Sequence changes in a minibinder against a bacterial zinc transporter

Target, a bacterial zinc transporter (possibly one domain of it): MTHHHHHDHDHGIGTSLSFDEKMIKLLEHWVKHNDDHAETYRDWAKKAKEKNMDEAGSLLEDAAEMTLAISKKFEEAARIIRR

Starting binder: SKKEKRQKLKFLVGDLYEAVLLSTDENSPNYKTQLQSLSAAEKLLAQVRGKNFNVKEAKKTAEILRSLISKLPEDQRKRLSKKLDSVKKQIENQ

Folding the sequences together gives this model.
Amino acid sequence: MTHHHHHDHDHGIGTSLSFDEKMIKLLEHWVKHNDDHAETYRDWAKKAKEKNMDEAGSLLEDAAEMTLAISKKFEEAARIIRR
Amino acid sequence: SKKEKRQKLKFLVGDLYEAVLLSTDENSPNYKTQLQSLSAAEKLLAQVRGKNFNVKEAKKTAEILRSLISKLPEDQRKRLSKKLDSVKKQIENQ
Repeated sequence: MTHHHHHDHDHGIGTSLSFDEKMIKLLEHWVKHNDDHAETYRDWAKKAKEKNMDEAGSLLEDAAEMTLAISKKFEEAARIIRR
Repeated sequence: SKKEKRQKLKFLVGDLYEAVLLSTDENSPNYKTQLQSLSAAEKLLAQVRGKNFNVKEAKKTAEILRSLISKLPEDQRKRLSKKLDSVKKQIENQ
């Protein structure tokens, strides 16, 4: 027994905040929040290297890249929920 | 620095936006006001993340958000107002 309902035709946008929509908004916010954090880490990596703290600076650059990699998971989760 | 002040503002507005989003409840009698608050918080966040940040426009959006938050139940109002106060102080520090 199969009852198939194509959600694309019934989807209302802007009239309520379903759990799915709330979760998508949260994931998208976290991506942009991570962009802000990664920028901060890179700024301080530059400051560290200017003070000859090259190893610490490189670790901060690594942290920025890891933060952006985390955001790829959030983006994928949001895409899956939107399907 | 000016860049650091903007970074701090971005974090404070992001924290406020998340708190408004998480407090939104479709089963609440205040749901309509919560959605309006979310829309205002979204606008404020876009303003802070935009290339041409305008202090006067951000203040207007923050005042709209304050008026909406003031209509919420006391526990939400107190928590969100505290976060908005920090945001408003940082807007003035730009």

The structures and the effect of each replacement were computed rather than measured.

Design 1. The starting binder served as the first reference, and p.Pro29Glu changed one of its loop residues that had no lasting contact with the target. As a result, predicted affinity fell sharply, and the replacement was dropped. The variant could not be placed on the target with confidence, so contacts offered no explanation. Proline restricts the backbone and may have held this loop in a useful shape.

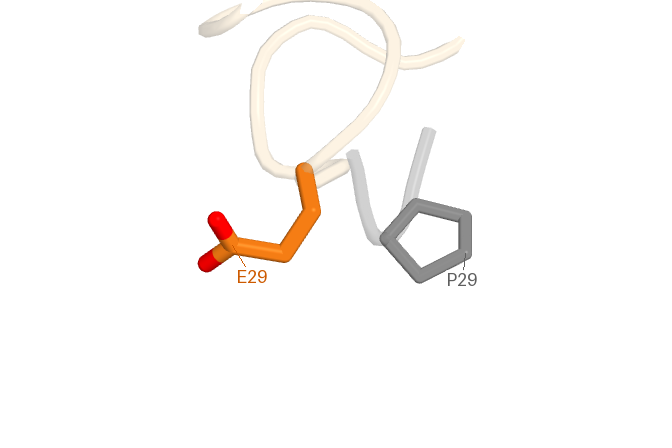
The p.Pro29Glu variant laid onto the reference pose, with the old side chain gray and the new one orange; target residues, blue in other close-ups, are too distant to appear. Throughout, dashed lines are the polar contacts of just the one model drawn; only those that persist from model to model count as bonds in the text.

Design 2. The replacements p.Phe11His and p.Leu21Val altered the binder's first helix, where Phe11 lay against target His33, Asp36 and His37, and Leu21 against target Lys22, Lys25 and Leu26. The prediction was that the pair weakened binding, and neither was kept. Binder His11 only grazed its three neighbors, while Val21 no longer reached target Lys25. Reduced nonpolar contact was a plausible cause, at either position or both.

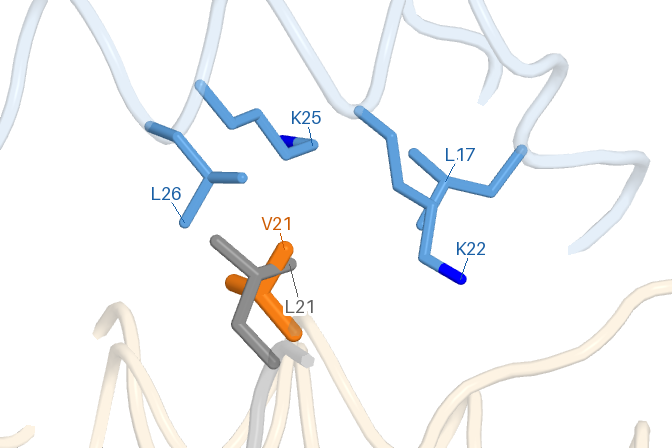
The p.Leu21Val replacement beside target Leu17, Lys22, Lys25 and Leu26.

Design 3. Consider p.Phe11Thr with p.Leu38Tyr. Binder Phe11 covered target His33, Asp36 and His37, whereas Leu38, on the binder's second helix, just brushed target Leu17 and Lys25. Modelled affinity was lowered relative to the reference, which stayed in place. The tyrosine settled against both neighbors, but the threonine made no stable contact, perhaps being too small and polar for that patch. The two effects could not be separated.

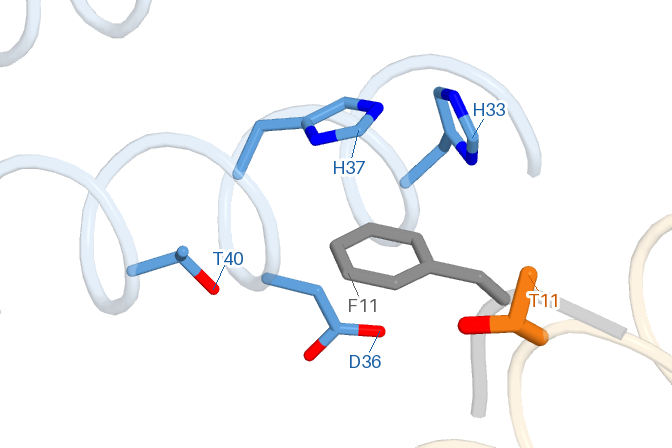
The p.Phe11Thr replacement with target His33, Asp36, His37 and Thr40.

Design 4. Next came p.Leu22Gln and p.Arg49Trp. Binder Leu22 made a backbone hydrogen bond to target Lys22, and Arg49, on the binder's second helix, rested on target Lys32 and formed a salt bridge with Asp36. Computed against the reference, the outcome was negative for binding, and both were discarded. The glutamine skimmed target Lys22 and Leu26, while the tryptophan lay across Lys32, His33 and Asp36. A neutral ring could not supply the lost charge pairing, which may have contributed.

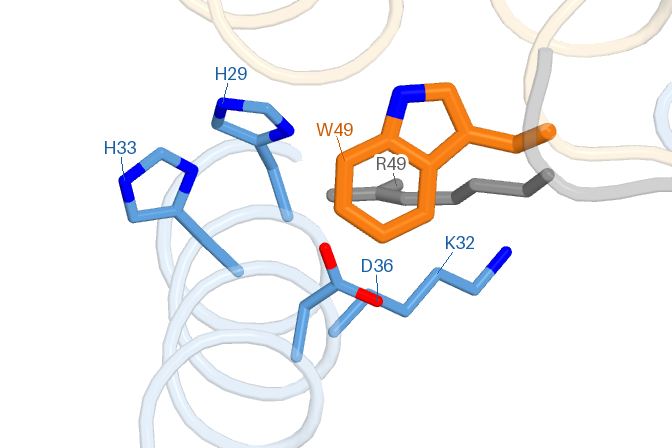
The p.Arg49Trp replacement near target His29, Lys32, His33 and Asp36.

Design 5. On its own, p.Phe11Ile exchanged the ring facing target His33, Asp36 and His37 for a branched aliphatic side chain. In terms of predicted binding, this design was superior, and it became the reference. Isoleucine retained all three contacts, and binder Asp15 gained a hydrogen bond to target His33, although binder Lys3 stopped resting on target Glu39. A more compact, still nonpolar residue probably let the helices fit together better.

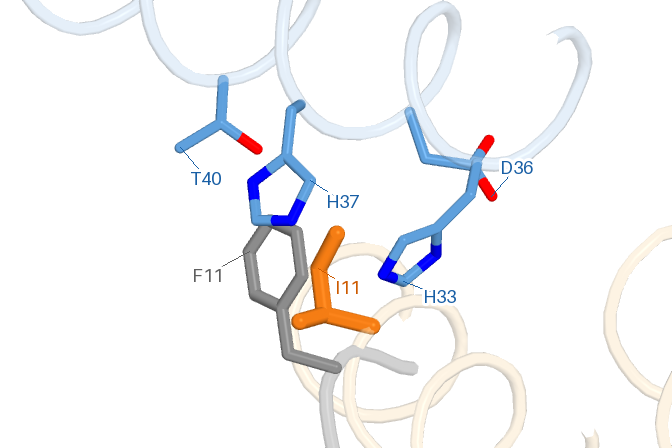
The p.Phe11Ile replacement facing target His33, Asp36, His37 and Thr40.

Design 6. The replacement p.Leu38Phe enlarged a binder residue that scarcely met target Leu17. Versus the reference, the design was expected to bind worse and was set aside. The ring leaned on target Lys25, but binder Ile11 lost its contact with target Asp36, and binder Gln7 shifted its hydrogen bond from target Asp43 to the Asp36 backbone. The added bulk may have nudged the first helix out of position.

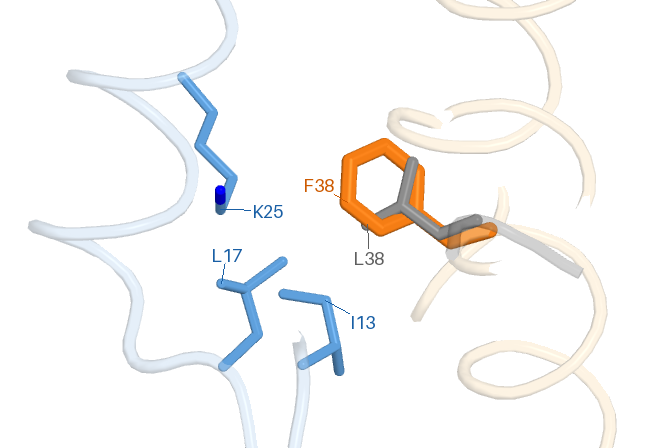
The p.Leu38Phe replacement with target Ile13, Leu17 and Lys25.

Design 7. This design combined p.Ile11Arg and p.Tyr31Leu. Binder Ile11 sat on target His33, Asp36 and His37, and Tyr31, on the binder's second helix, hydrogen-bonded to the backbone of target Leu17. With these replacements, computed affinity decreased greatly, so neither was carried forward. The arginine made only glancing contact with target His37 and Thr40, as did the leucine with Thr15 and Ser16. Binder Asp15 also lost its bond to target His33. Loosening two separate patches at once could explain the size of the drop.

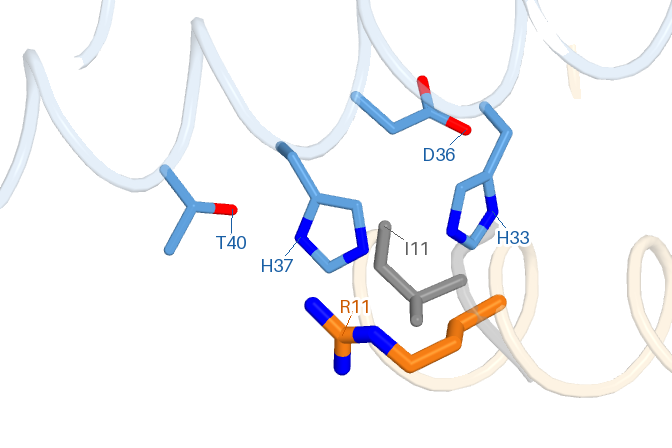
The p.Ile11Arg replacement beside target His33, Asp36, His37 and Thr40.

Design 8. In the first helix, p.Gln7His replaced a glutamine that hydrogen-bonded to target Asp43. The computed estimate was that it weakened binding, and glutamine stayed. The histidine lay against target Asp36 and Glu39 and hydrogen-bonded to Thr40 and the Asp36 backbone. However, the salt bridges from binder Lys3 to target Asp43 and from binder Arg49 to target Asp36 disappeared. The local gains apparently did not repay the losses elsewhere.

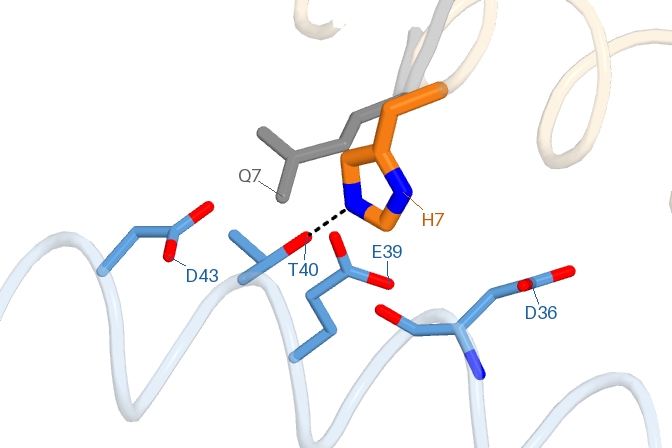
The p.Gln7His replacement among target Asp36, Glu39, Thr40 and Asp43.

Design 9. Take p.Leu35Asn with p.Gln36Trp, at second-helix positions that touched target Thr15 and Ile13, respectively. Predicted affinity was neither clearly raised nor lowered, and the reference was retained. The asparagine hardly reached target Ile13 and Gly14, and the tryptophan found no steady partner. Meanwhile, binder Thr24 and Glu26 gained contacts with target Leu17, which may have compensated along this target loop.

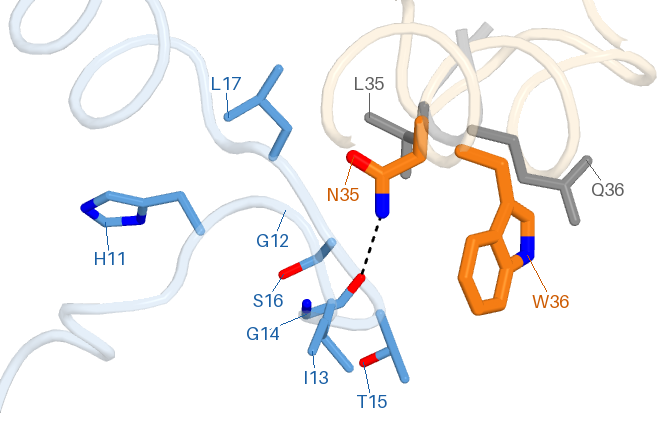
The p.Leu35Asn and p.Gln36Trp replacements beside the target stretch from His11 to Leu17.

Design 10. The pair p.Lys10Ala and p.Leu38Ile changed a binder lysine lying against target Asp36 and a leucine only lightly touching target Leu17. The computed outcome was unfavorable for binding, and the reference stood. The alanine barely reached target Asp36, the isoleucine met target Ile13, and binder Glu18 came away from target Leu26. Removing a long, positive side chain beside an acidic residue may have hurt, though neither replacement was tested alone.

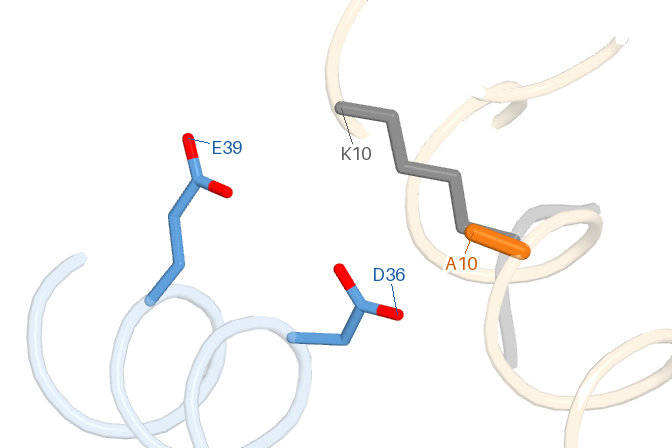
The p.Lys10Ala replacement with target Asp36 and Glu39.

Design 11. Here p.Glu4Asn accompanied p.Tyr31Phe. Binder Glu4 formed a salt bridge with target Lys47, and binder Tyr31 hydrogen-bonded to the backbone of target Leu17. For binding the target, the design was predicted to be superior, and it became the reference. The asparagine only grazed target Lys47, while the phenylalanine rested on Ser16 and Leu17. Binder Thr24 and Glu26 also closed against target Leu17, suggesting that nonpolar contact suited this spot better than the tyrosine's hydrogen bond.

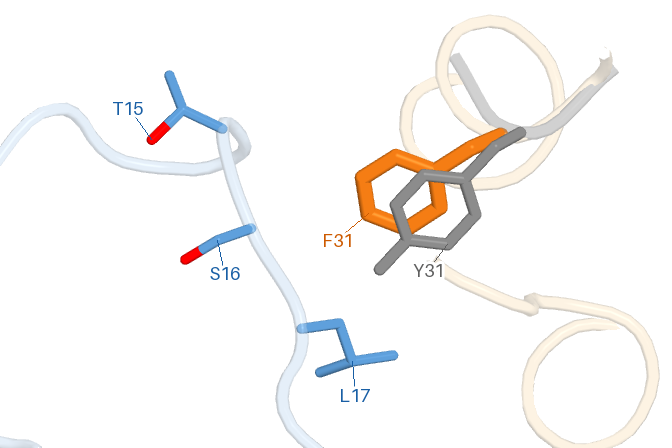
The p.Tyr31Phe replacement near target Thr15, Ser16 and Leu17.

Design 12. The reversal p.Phe31Tyr returned a hydroxyl to the ring lying on target Ser16 and Leu17. Compared with the reference, it bound worse in the prediction, so phenylalanine remained. The tyrosine touched target Leu17 and again bonded to its backbone, but no longer rested on Ser16, and binder Leu35 lost contact with target Thr15. This isolated the benefit of Phe31, probably because accommodating the hydroxyl compromised the fit along the loop.

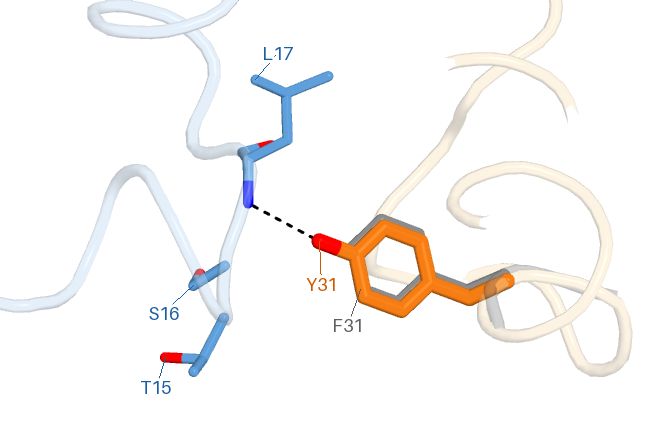
The p.Phe31Tyr replacement near target Thr15, Ser16 and Leu17.

Design 13. The reversal p.Asn4Glu changed a binder residue in faint contact with target Lys47. After this replacement, modelled affinity held about level, and Asn4 was kept. The salt bridge to target Lys47 returned, but an ion pair at the interface's edge may gain little over interacting with water. This again pointed to position 31 as the source of the gain in design 11.

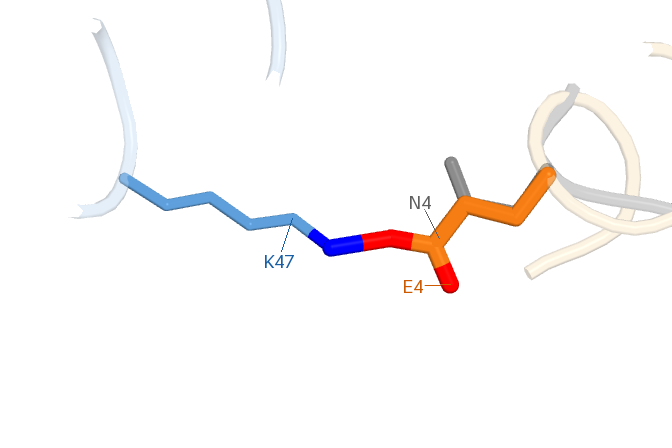
The p.Asn4Glu replacement opposite target Lys47.

Design 14. The replacements p.Ile11Phe and p.Leu38Tyr introduced rings where the isoleucine contacted target His33, Asp36 and His37 and the leucine brushed Leu17 and Lys25. The expectation was weaker binding, and both were dropped. The phenylalanine kept the same partners and the tyrosine reached target Ile13, but binder Gln7 and Asp15 lost their hydrogen bonds to target Asp43 and His33, respectively. Excess bulk at either site was a reasonable inference, consistent with designs 5 and 6.

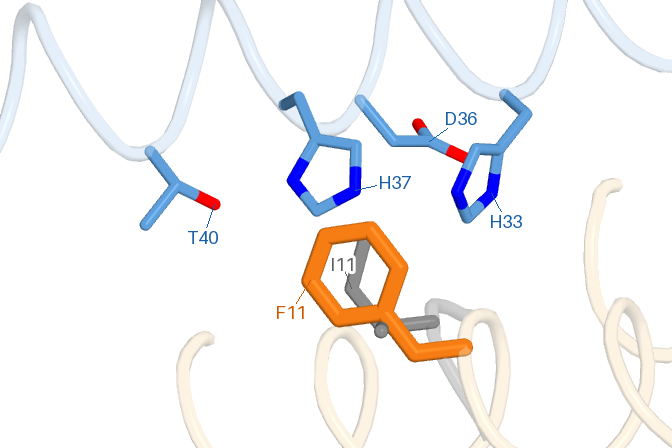
The p.Ile11Phe replacement facing target His33, Asp36, His37 and Thr40.

Design 15. Consider p.Arg49Tyr, at the binder arginine that lay along target Lys32 and paired with Asp36. Relative to the reference, predicted affinity was greatly lowered, and arginine was retained. The tyrosine still touched target Lys32 and offered Asp36 a hydrogen bond in place of the salt bridge. Binder Gln7, Ile11 and Glu18 lost their respective contacts with target Asp43, His33 and Trp30, suggesting a wider disturbance on top of the missing charge.

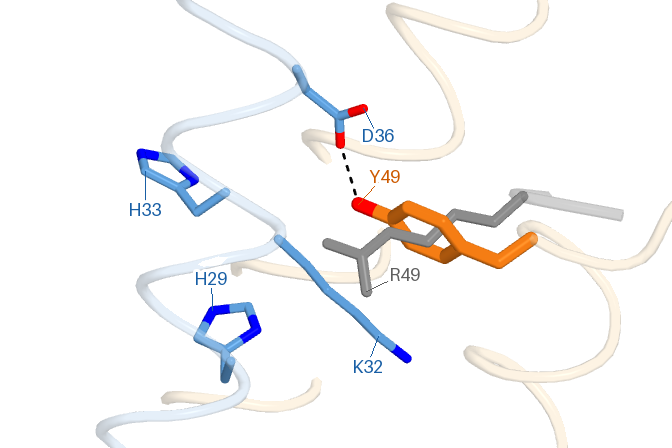
The p.Arg49Tyr replacement with target His29, Lys32, His33 and Asp36.

Design 16. With p.Arg49Ala, the same partner of target Lys32 and Asp36 was cut back to a methyl group. Computed against the reference, the result was negative for binding, and the replacement was not kept. The alanine made no lasting contact, and binder Gln7 moved from target Asp43 to Asp36. The milder decline than with tyrosine suggested that a poorly fitting ring could cost more than a gap.

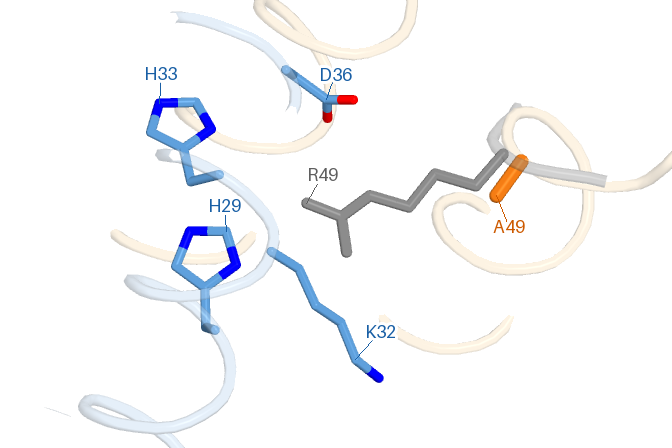
The p.Arg49Ala replacement with target His29, Lys32, His33 and Asp36.

The best overall was design 11, carrying p.Glu4Asn, p.Phe11Ile and p.Tyr31Phe. Its interface was modelled with confidence, and it was predicted to bind far better than the starting binder.

Final binder: SKKNKRQKLKILVGDLYEAVLLSTDENSPNFKTQLQSLSAAEKLLAQVRGKNFNVKEAKKTAEILRSLISKLPEDQRKRLSKKLDSVKKQIENQ

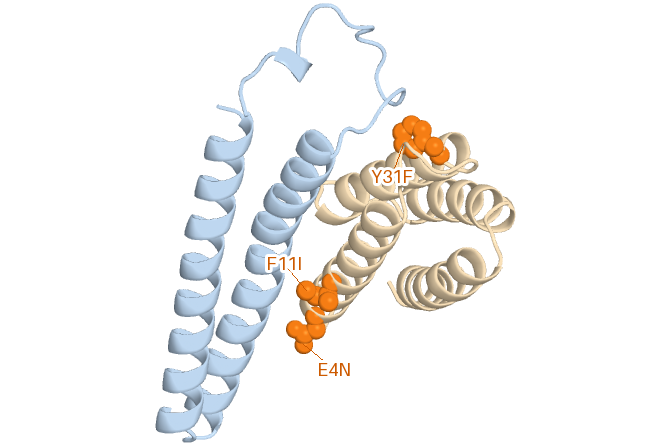
The whole final complex, with the target pale blue, the binder pale orange and the side chains that differ from the start as orange spheres.

The predictions favored a compact nonpolar isoleucine at binder position 11, against target His33, Asp36 and His37; a phenylalanine at 31, against target Ser16 and Leu17; and a positively charged arginine at 49, paired with target Asp36. They also favored keeping binder Gln7 for its hydrogen bond to target Asp43, Pro29 in the loop, and leucine at 38. Binder Lys10, Leu21 and Leu22 contributed contacts too, but were changed only in pairs, so their individual value remained uncertain. Position 4 accepted either asparagine or glutamate.

The predictions disfavored rings at binder positions 38 and 49, a hydroxyl on the ring at 31 and, on the evidence of paired replacements, polar or charged residues at 11. New local contacts often failed to improve predicted binding when they came at the expense of those along the binder's first helix.